# Changing a minibinder against the abasic site processing protein

The target is the abasic site processing protein from Gammaproteobacteria.

Target sequence: MCGRFNNHLPRMHGWSEMLGSWPAVPLSYNVAPSSKIAAFFASDDRQLLGAAMRWGMVPSWAREFTSKYATFNARLESLAEKPTFADAWKMRRRCVIPMAGYYEWRQNEHGEKQPVYISDQETGLLVAAGLYEPWADQLSCTMITKAAITPLKDIHHRMPILLTQQAGQDWLHGDSLKLDATKQQLMAAKSPNVVYWPVSRAVGNPRNDNAKLIDAVDTD

Starting binder sequence: NREERIKWLVALISRYSSFKAKSIKDYLEGKEAGKEEDKEEMENTRLEIILLSEYIEELKEELKKVL

Every structure here, and every verdict on whether a change helps, hurts or maintains binding, comes from computation rather than measurement.

## Glu48 to Ile

Changing Glu48 to Ile, on the binder's second helix, lowers predicted affinity relative to the starting design. The glutamate lies against the target's Tyr69 and Pro83 and hydrogen bonds to both the backbone and side chain of Thr84. Isoleucine's side chain cannot form those bonds, which may be why the model finds no reliable binding position for this mutant.

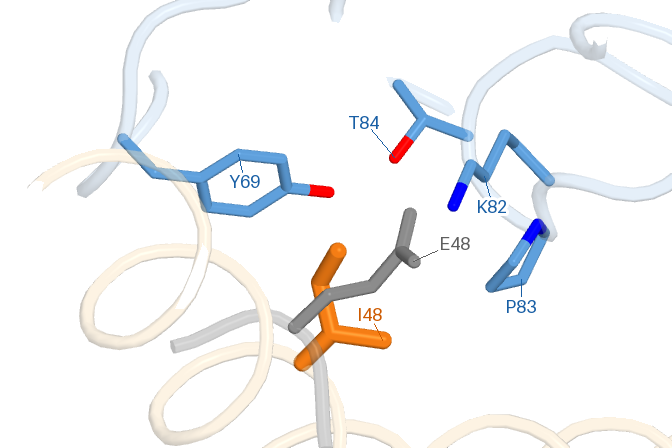
Glu48 to Ile, with the old side chain in gray, the new one in orange, and target residues Tyr69, Lys82, Pro83 and Thr84 in blue. The close-ups each come from a single predicted structure, whose polar contacts are dashed; the text counts only contacts that most of the models share.

## Glu48 to Asp

With binder Glu48 changed to Asp, predicted affinity falls, and the binder's placement becomes uncertain. Aspartate keeps the negative charge but is one carbon shorter, so it probably cannot reach the target's Thr84 as glutamate does. Charge alone appears insufficient here.

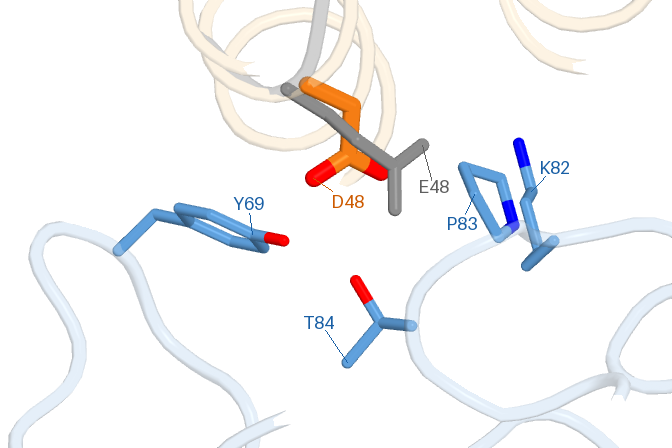
Glu48 to Asp, overlaid on the starting design's pose, with target Tyr69, Lys82, Pro83 and Thr84.

## Glu41 to Tyr

Changing Glu41 to Tyr on the binder's second helix leaves predicted affinity about the same. Glutamate forms salt bridges with the target's Arg75 and Lys82. Tyrosine gives these up, but still rests against Arg75 and adds a hydrogen bond to target Ser78, which may compensate. Elsewhere, binder Lys22 loses its salt bridge to target Glu81. The starting design remains the current lead.

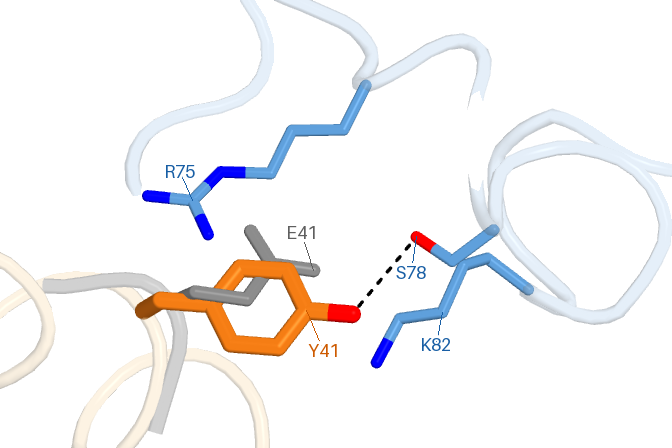
Glu41 to Tyr beside the target's Arg75, Ser78 and Lys82.

## Glu48 to Arg

The mutant carrying Glu48 to Arg is less likely to bind, by the model. No dependable complex emerges, so the new contacts are unknown. Arginine is longer, positively charged and a hydrogen bond donor, plausibly a poor substitute for an acceptor fitted against the target's Thr84.

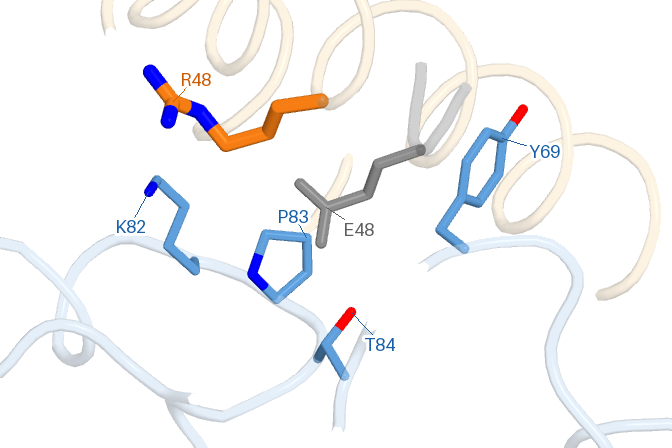
Glu48 to Arg among target residues Tyr69, Lys82, Pro83 and Thr84.

## Tyr55 to Phe

Further along the binder's second helix, Tyr55 to Phe makes little difference to predicted affinity. Either ring sits against the target's Trp61, suggesting that the hydroxyl adds little. The salt bridge from binder Glu41 to target Arg75 also disappears, without evident cost. The change is not kept.

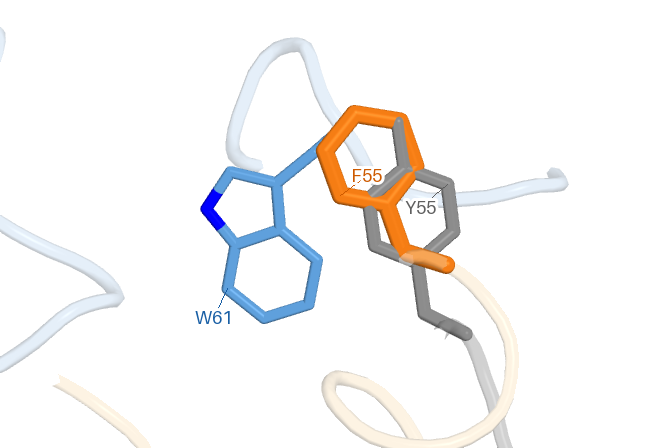
Tyr55 to Phe next to the target's Trp61.

## Phe19 to Asp

On the binder's first helix, Phe19 to Asp is disfavored by the calculation. Phenylalanine covers the target's Pro83 and Ala86, a small nonpolar patch, whereas the mutant cannot be placed with confidence. Aspartate offers little hydrophobic surface, and burying its charge there would probably be costly.

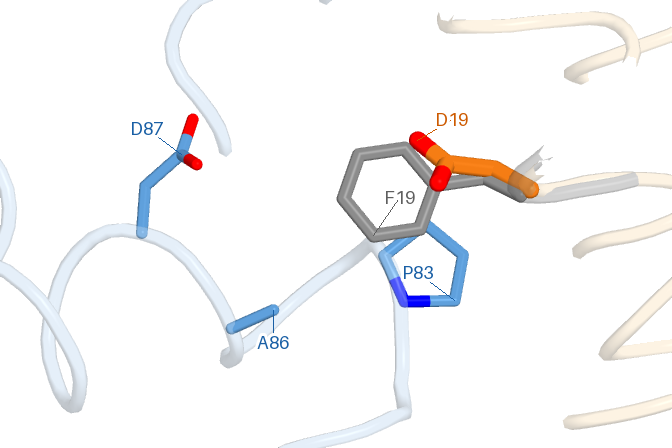
Phe19 to Asp, superimposed on the starting design's pose, with target Pro83, Ala86 and Asp87.

## Phe19 to Gln

Changing binder Phe19 to Gln decreases predicted affinity, again leaving the bound arrangement unresolved. Glutamine is neutral, so an unwanted charge cannot explain both results at this position. The simpler reading is that the target's Pro83 and Ala86 prefer a hydrophobic partner.

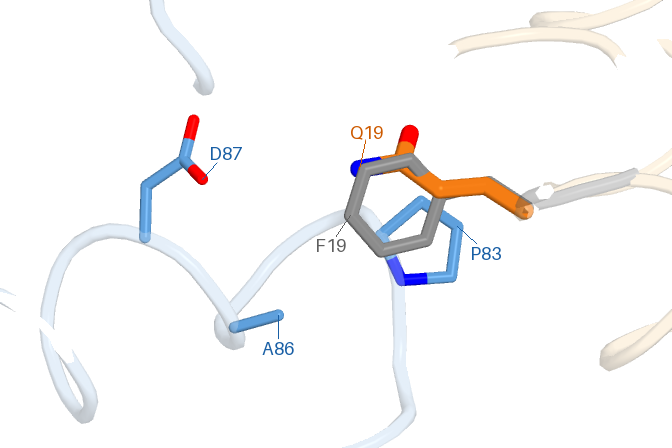
Phe19 to Gln, laid over the starting design's pose, with target Pro83, Ala86 and Asp87.

## Glu37 to Arg

With Glu37 to Arg on the binder's second helix, predicted affinity holds roughly steady. Glutamate only grazes the target's His157, and arginine finds no lasting partner, so there seems to be little at stake in reversing this charge. The starting design is still the current lead.

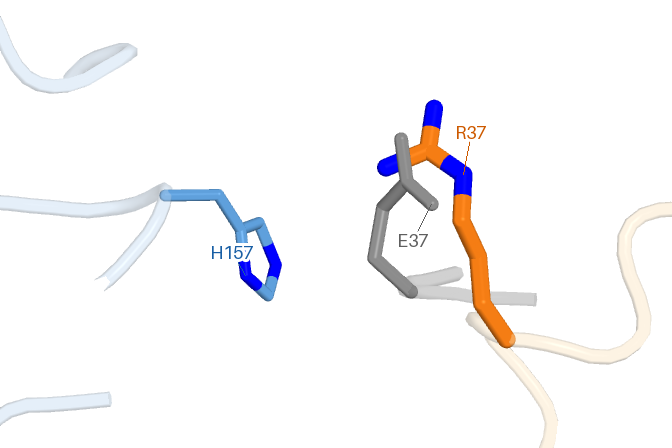
Glu37 to Arg, shown with the target's His157.

## Leu52 to Val

Changing Leu52 to Val on the binder's second helix raises predicted affinity sharply, and this mutant becomes the current lead. Leucine contacts the target's Trp61 and Pro83. Valine keeps only Pro83 in this structure, and binder Asp38 loses its salt bridge to target Arg75.

These losses do not explain so large a gain. One possibility is that a shorter hydrophobic side chain lets the helix settle more comfortably against the target.

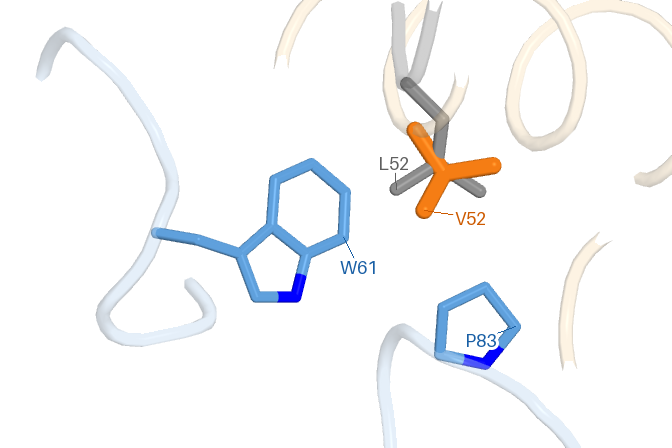
Leu52 to Val with target residues Trp61 and Pro83.

## Leu51 to Ala

At the neighboring binder position, Leu51 to Ala increases predicted affinity and joins Val52 in the current lead. Before the change, leucine touches the target's Trp61, Lys68 and Tyr69, while alanine reaches only Trp61. Added contact is therefore not the explanation at this position. Alanine may relieve crowding, or its strong preference for helices may steady the binder.

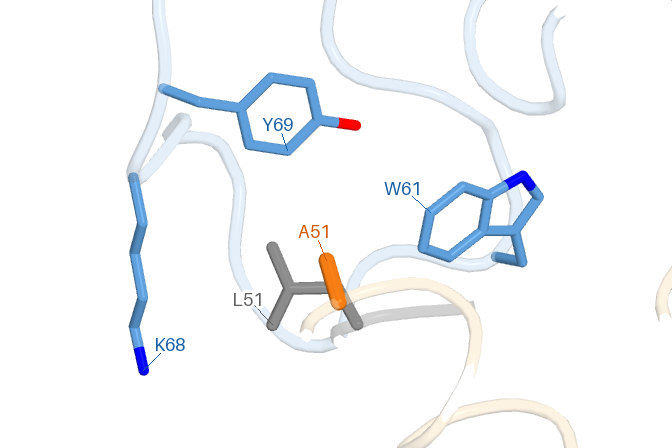
Leu51 to Ala alongside the target's Trp61, Lys68 and Tyr69.

## Phe19 to Leu and Asp26 to Ile

This mutant combines Phe19 to Leu and Asp26 to Ile on the first helix, and is more likely to bind, by the model. Leucine covers the same target residues that phenylalanine does at this stage: Glu81, Pro83 and Ala86. Where aspartate only brushes the target's Lys82, isoleucine nestles against it, presumably using the lysine's hydrocarbon stem.

Other contacts shift too. Binder Ser23 gains a hydrogen bond to the backbone of target Glu81, and binder Asp38 and Glu41 form salt bridges with target Arg75 and Lys82, respectively. Binder Tyr16 loses contact with target Pro83. Both changes enter the current lead, though neither can be credited alone.

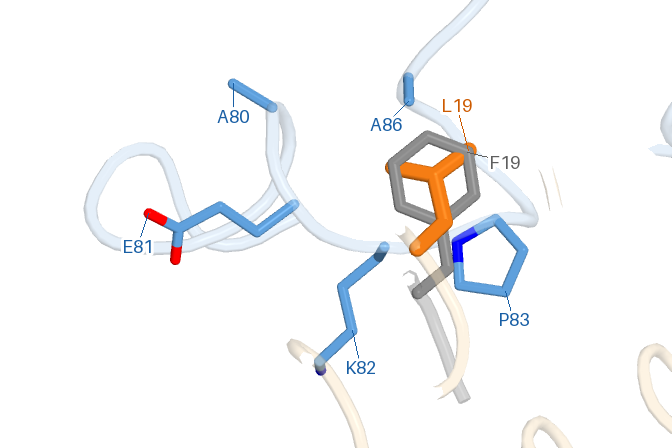
Phe19 to Leu with target Ala80, Glu81, Lys82, Pro83 and Ala86.

## Arg15 to Asn and Ile26 to Lys

When Arg15 to Asn and Ile26 to Lys are made together on the binder's first helix, predicted affinity falls steeply. Arginine forms a salt bridge with the target's Asp87, albeit near the like charge of Lys90, while asparagine hardly reaches Asp87. The new lysine gives up isoleucine's contact with target Lys82 and only skims Ser78 and Glu81.

Hydrogen bonds from binder Ser23 to target Glu81, and from the backbone of binder Glu37 to target His157, also vanish. Replacing a hydrophobic neighbor of Lys82 with a positive charge could be harmful, but this mutant cannot separate the two changes.

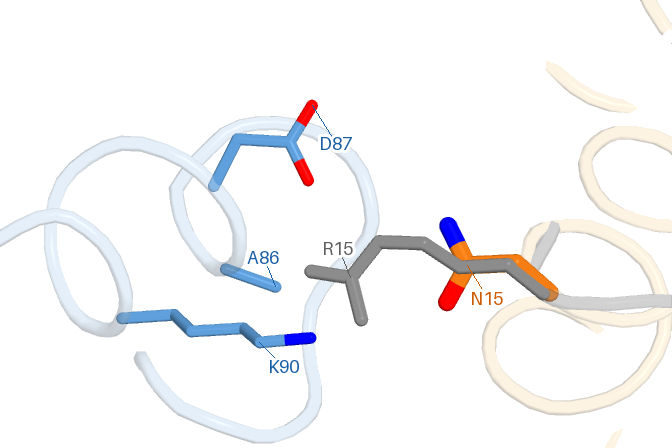
Arg15 to Asn near the target's Ala86, Asp87 and Lys90.

## Lys22 to Ile

Lys22 to Ile, on the binder's first helix, leaves predicted affinity essentially unchanged and is not carried forward. In the current lead, lysine leans on the target's Glu81 without forming a salt bridge. Isoleucine makes the same contact, so the positive charge seems dispensable.

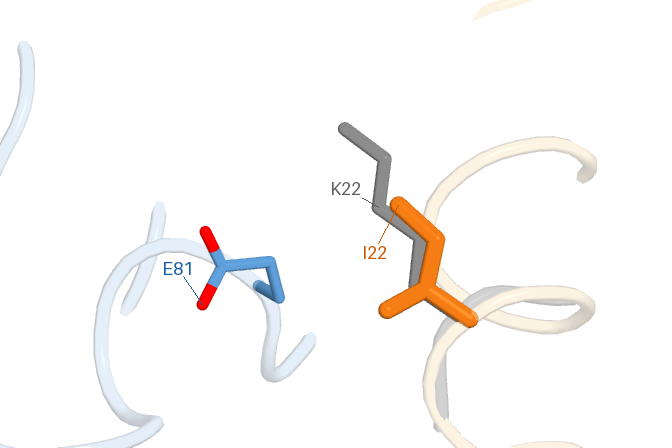
Lys22 to Ile beside target residue Glu81.

## Glu37 to Tyr and Glu41 to Gln

Pairing Glu37 to Tyr with Glu41 to Gln on the binder's second helix is disfavored by the calculation. In the current lead, Glu37 rests against the target's His157 and hydrogen bonds to it through its own backbone, whereas tyrosine makes no consistent contact. Gln41 stays against target Arg75 but lacks glutamate's salt bridges to Arg75 and Lys82.

Either loss could contribute. Since the starting design tolerates an uncharged tyrosine at position 41, lost charge may not be the whole story.

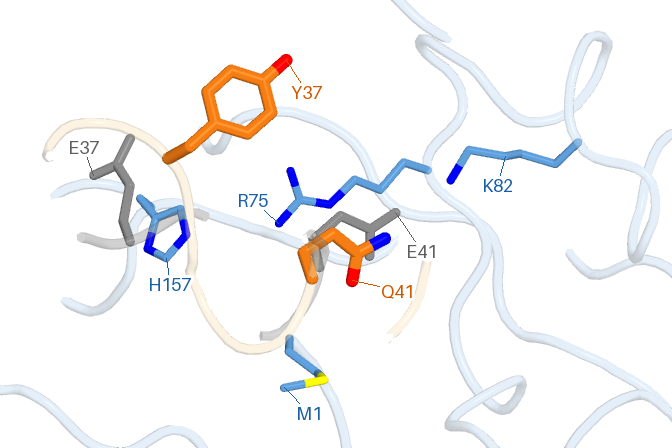
Glu37 to Tyr and Glu41 to Gln with target Met1, Arg75, Lys82 and His157.

## Arg15 to Asp

After changing binder Arg15 to Asp, predicted affinity is about level with the current lead, which stays in place. Aspartate has no persistent target contact. The attraction to target Asp87 is gone, but so is the repulsion from Lys90, and the two may roughly cancel.

This tolerance casts suspicion on Ile26 to Lys in the earlier pair, although that change is not tested alone.

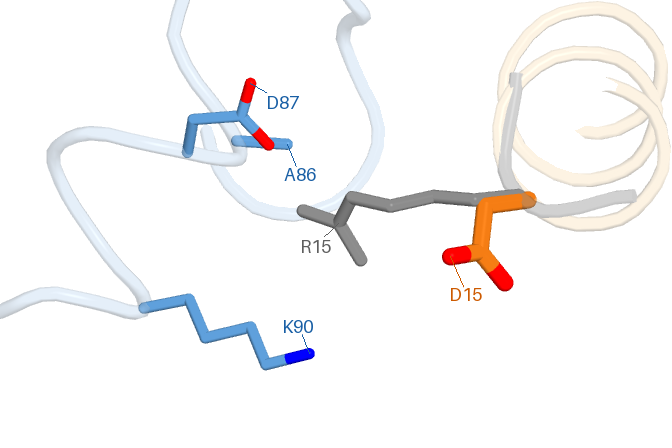
Arg15 to Asp with the target's Ala86, Asp87 and Lys90.

## Glu41 to Tyr in the current lead

Made in the binder that now carries Leu19, Ile26, Ala51 and Val52, Glu41 to Tyr has little effect on predicted affinity. Tyrosine stays against the target's Arg75 and trades the salt bridges to Arg75 and Lys82 for hydrogen bonds to Ser78 and Lys82. This polar patch apparently accepts either arrangement. The current lead keeps glutamate.

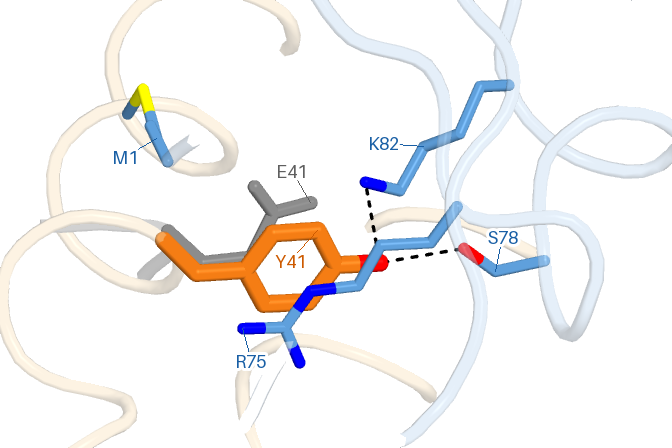
Glu41 to Tyr among target residues Met1, Arg75, Ser78 and Lys82.

## Ser23 to His and Glu58 to Trp

With Ser23 to His on the first helix and Glu58 to Trp on the second, the binder is far less likely to bind, by the model. Histidine presses against the target's Lys82 and Pro83 but loses serine's hydrogen bond to the Glu81 backbone. Tryptophan replaces a salt bridge to target Arg63 with only a glancing contact.

Meanwhile, binder Asn44 gains contact with target Tyr69, and binder Val52 loses the contact with target Trp61 that it has in the current lead. Each change removes a polar interaction, so either or both could be responsible.

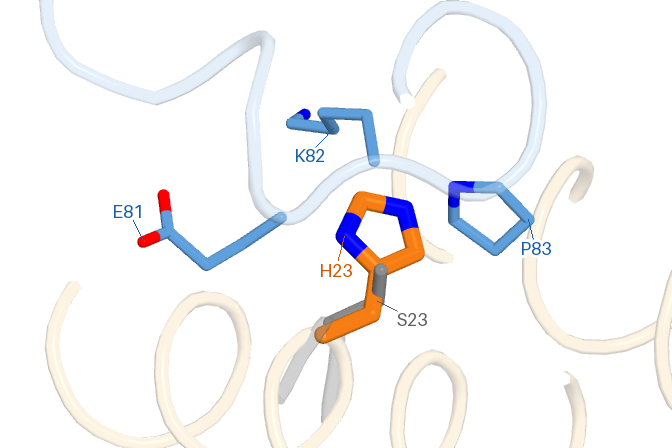
Ser23 to His next to the target's Glu81, Lys82 and Pro83.

## Ser23 to Tyr

Changing only binder Ser23 to Tyr produces a large decrease in predicted affinity. Like histidine, tyrosine lies against the target's Lys82 and Pro83 and forfeits the hydrogen bond to the Glu81 backbone. Binder Ile26 shifts from target Lys82 to Glu81, while binder Glu37 and Thr45 lose their hydrogen bonds to target His157 and Lys82, respectively.

These scattered effects suggest that a bulky ring here pushes the interface out of alignment. Histidine may do something similar in the previous mutant, though that does not clear Glu58 to Trp.

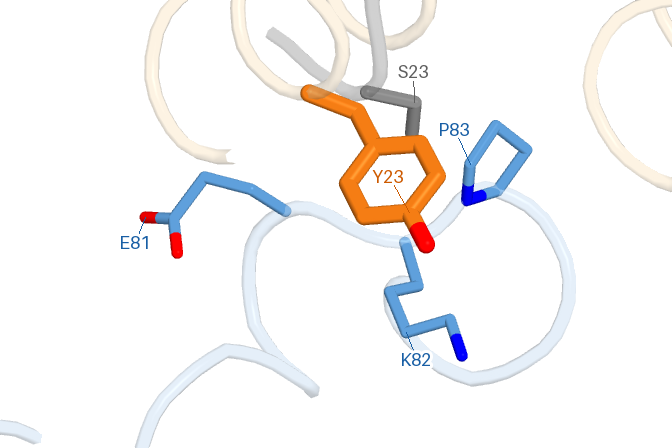
Ser23 to Tyr with target residues Glu81, Lys82 and Pro83.

## What this target wants from a binder

The best design in the series carries Phe19 to Leu, Asp26 to Ile, Leu51 to Ala and Leu52 to Val, and its predicted affinity is far above that of the starting design.

Final binder sequence: NREERIKWLVALISRYSSLKAKSIKIYLEGKEAGKEEDKEEMENTRLEIIAVSEYIEELKEELKKVL

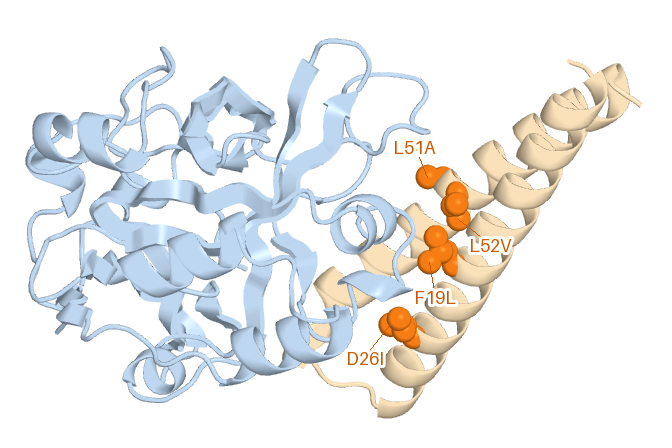
The whole final complex, with the target in pale blue, the binder in pale orange, and side chains that differ from the start as orange spheres.

The predictions favor a binder whose two helices fit closely around the target's stretch from Glu81 to Ala86. Glutamate is preferred at binder position 48, where it hydrogen bonds to target Thr84, over Ile, Asp or Arg. Binder position 19 suits a hydrophobic side chain such as Leu or Phe over target Pro83 and Ala86, and polar Asp and Gln are disfavored. Position 23 suits a small serine that bonds to the target's Glu81 backbone, with bulky rings best avoided. Isoleucine at position 26, against target Lys82, also looks useful, though the evidence comes only from paired changes.

Near the target's Trp61, the calculation prefers the smaller Ala and Val to leucine at binder positions 51 and 52, and accepts either Tyr or Phe at 55. There is more freedom at binder positions 15, 22, 37 and 41, where the single changes tried make little difference, although changing 37 and 41 together is disfavored. Overall, the predictions favor well-fitted side chains and well-placed hydrogen bonds over sheer bulk or extra salt bridges.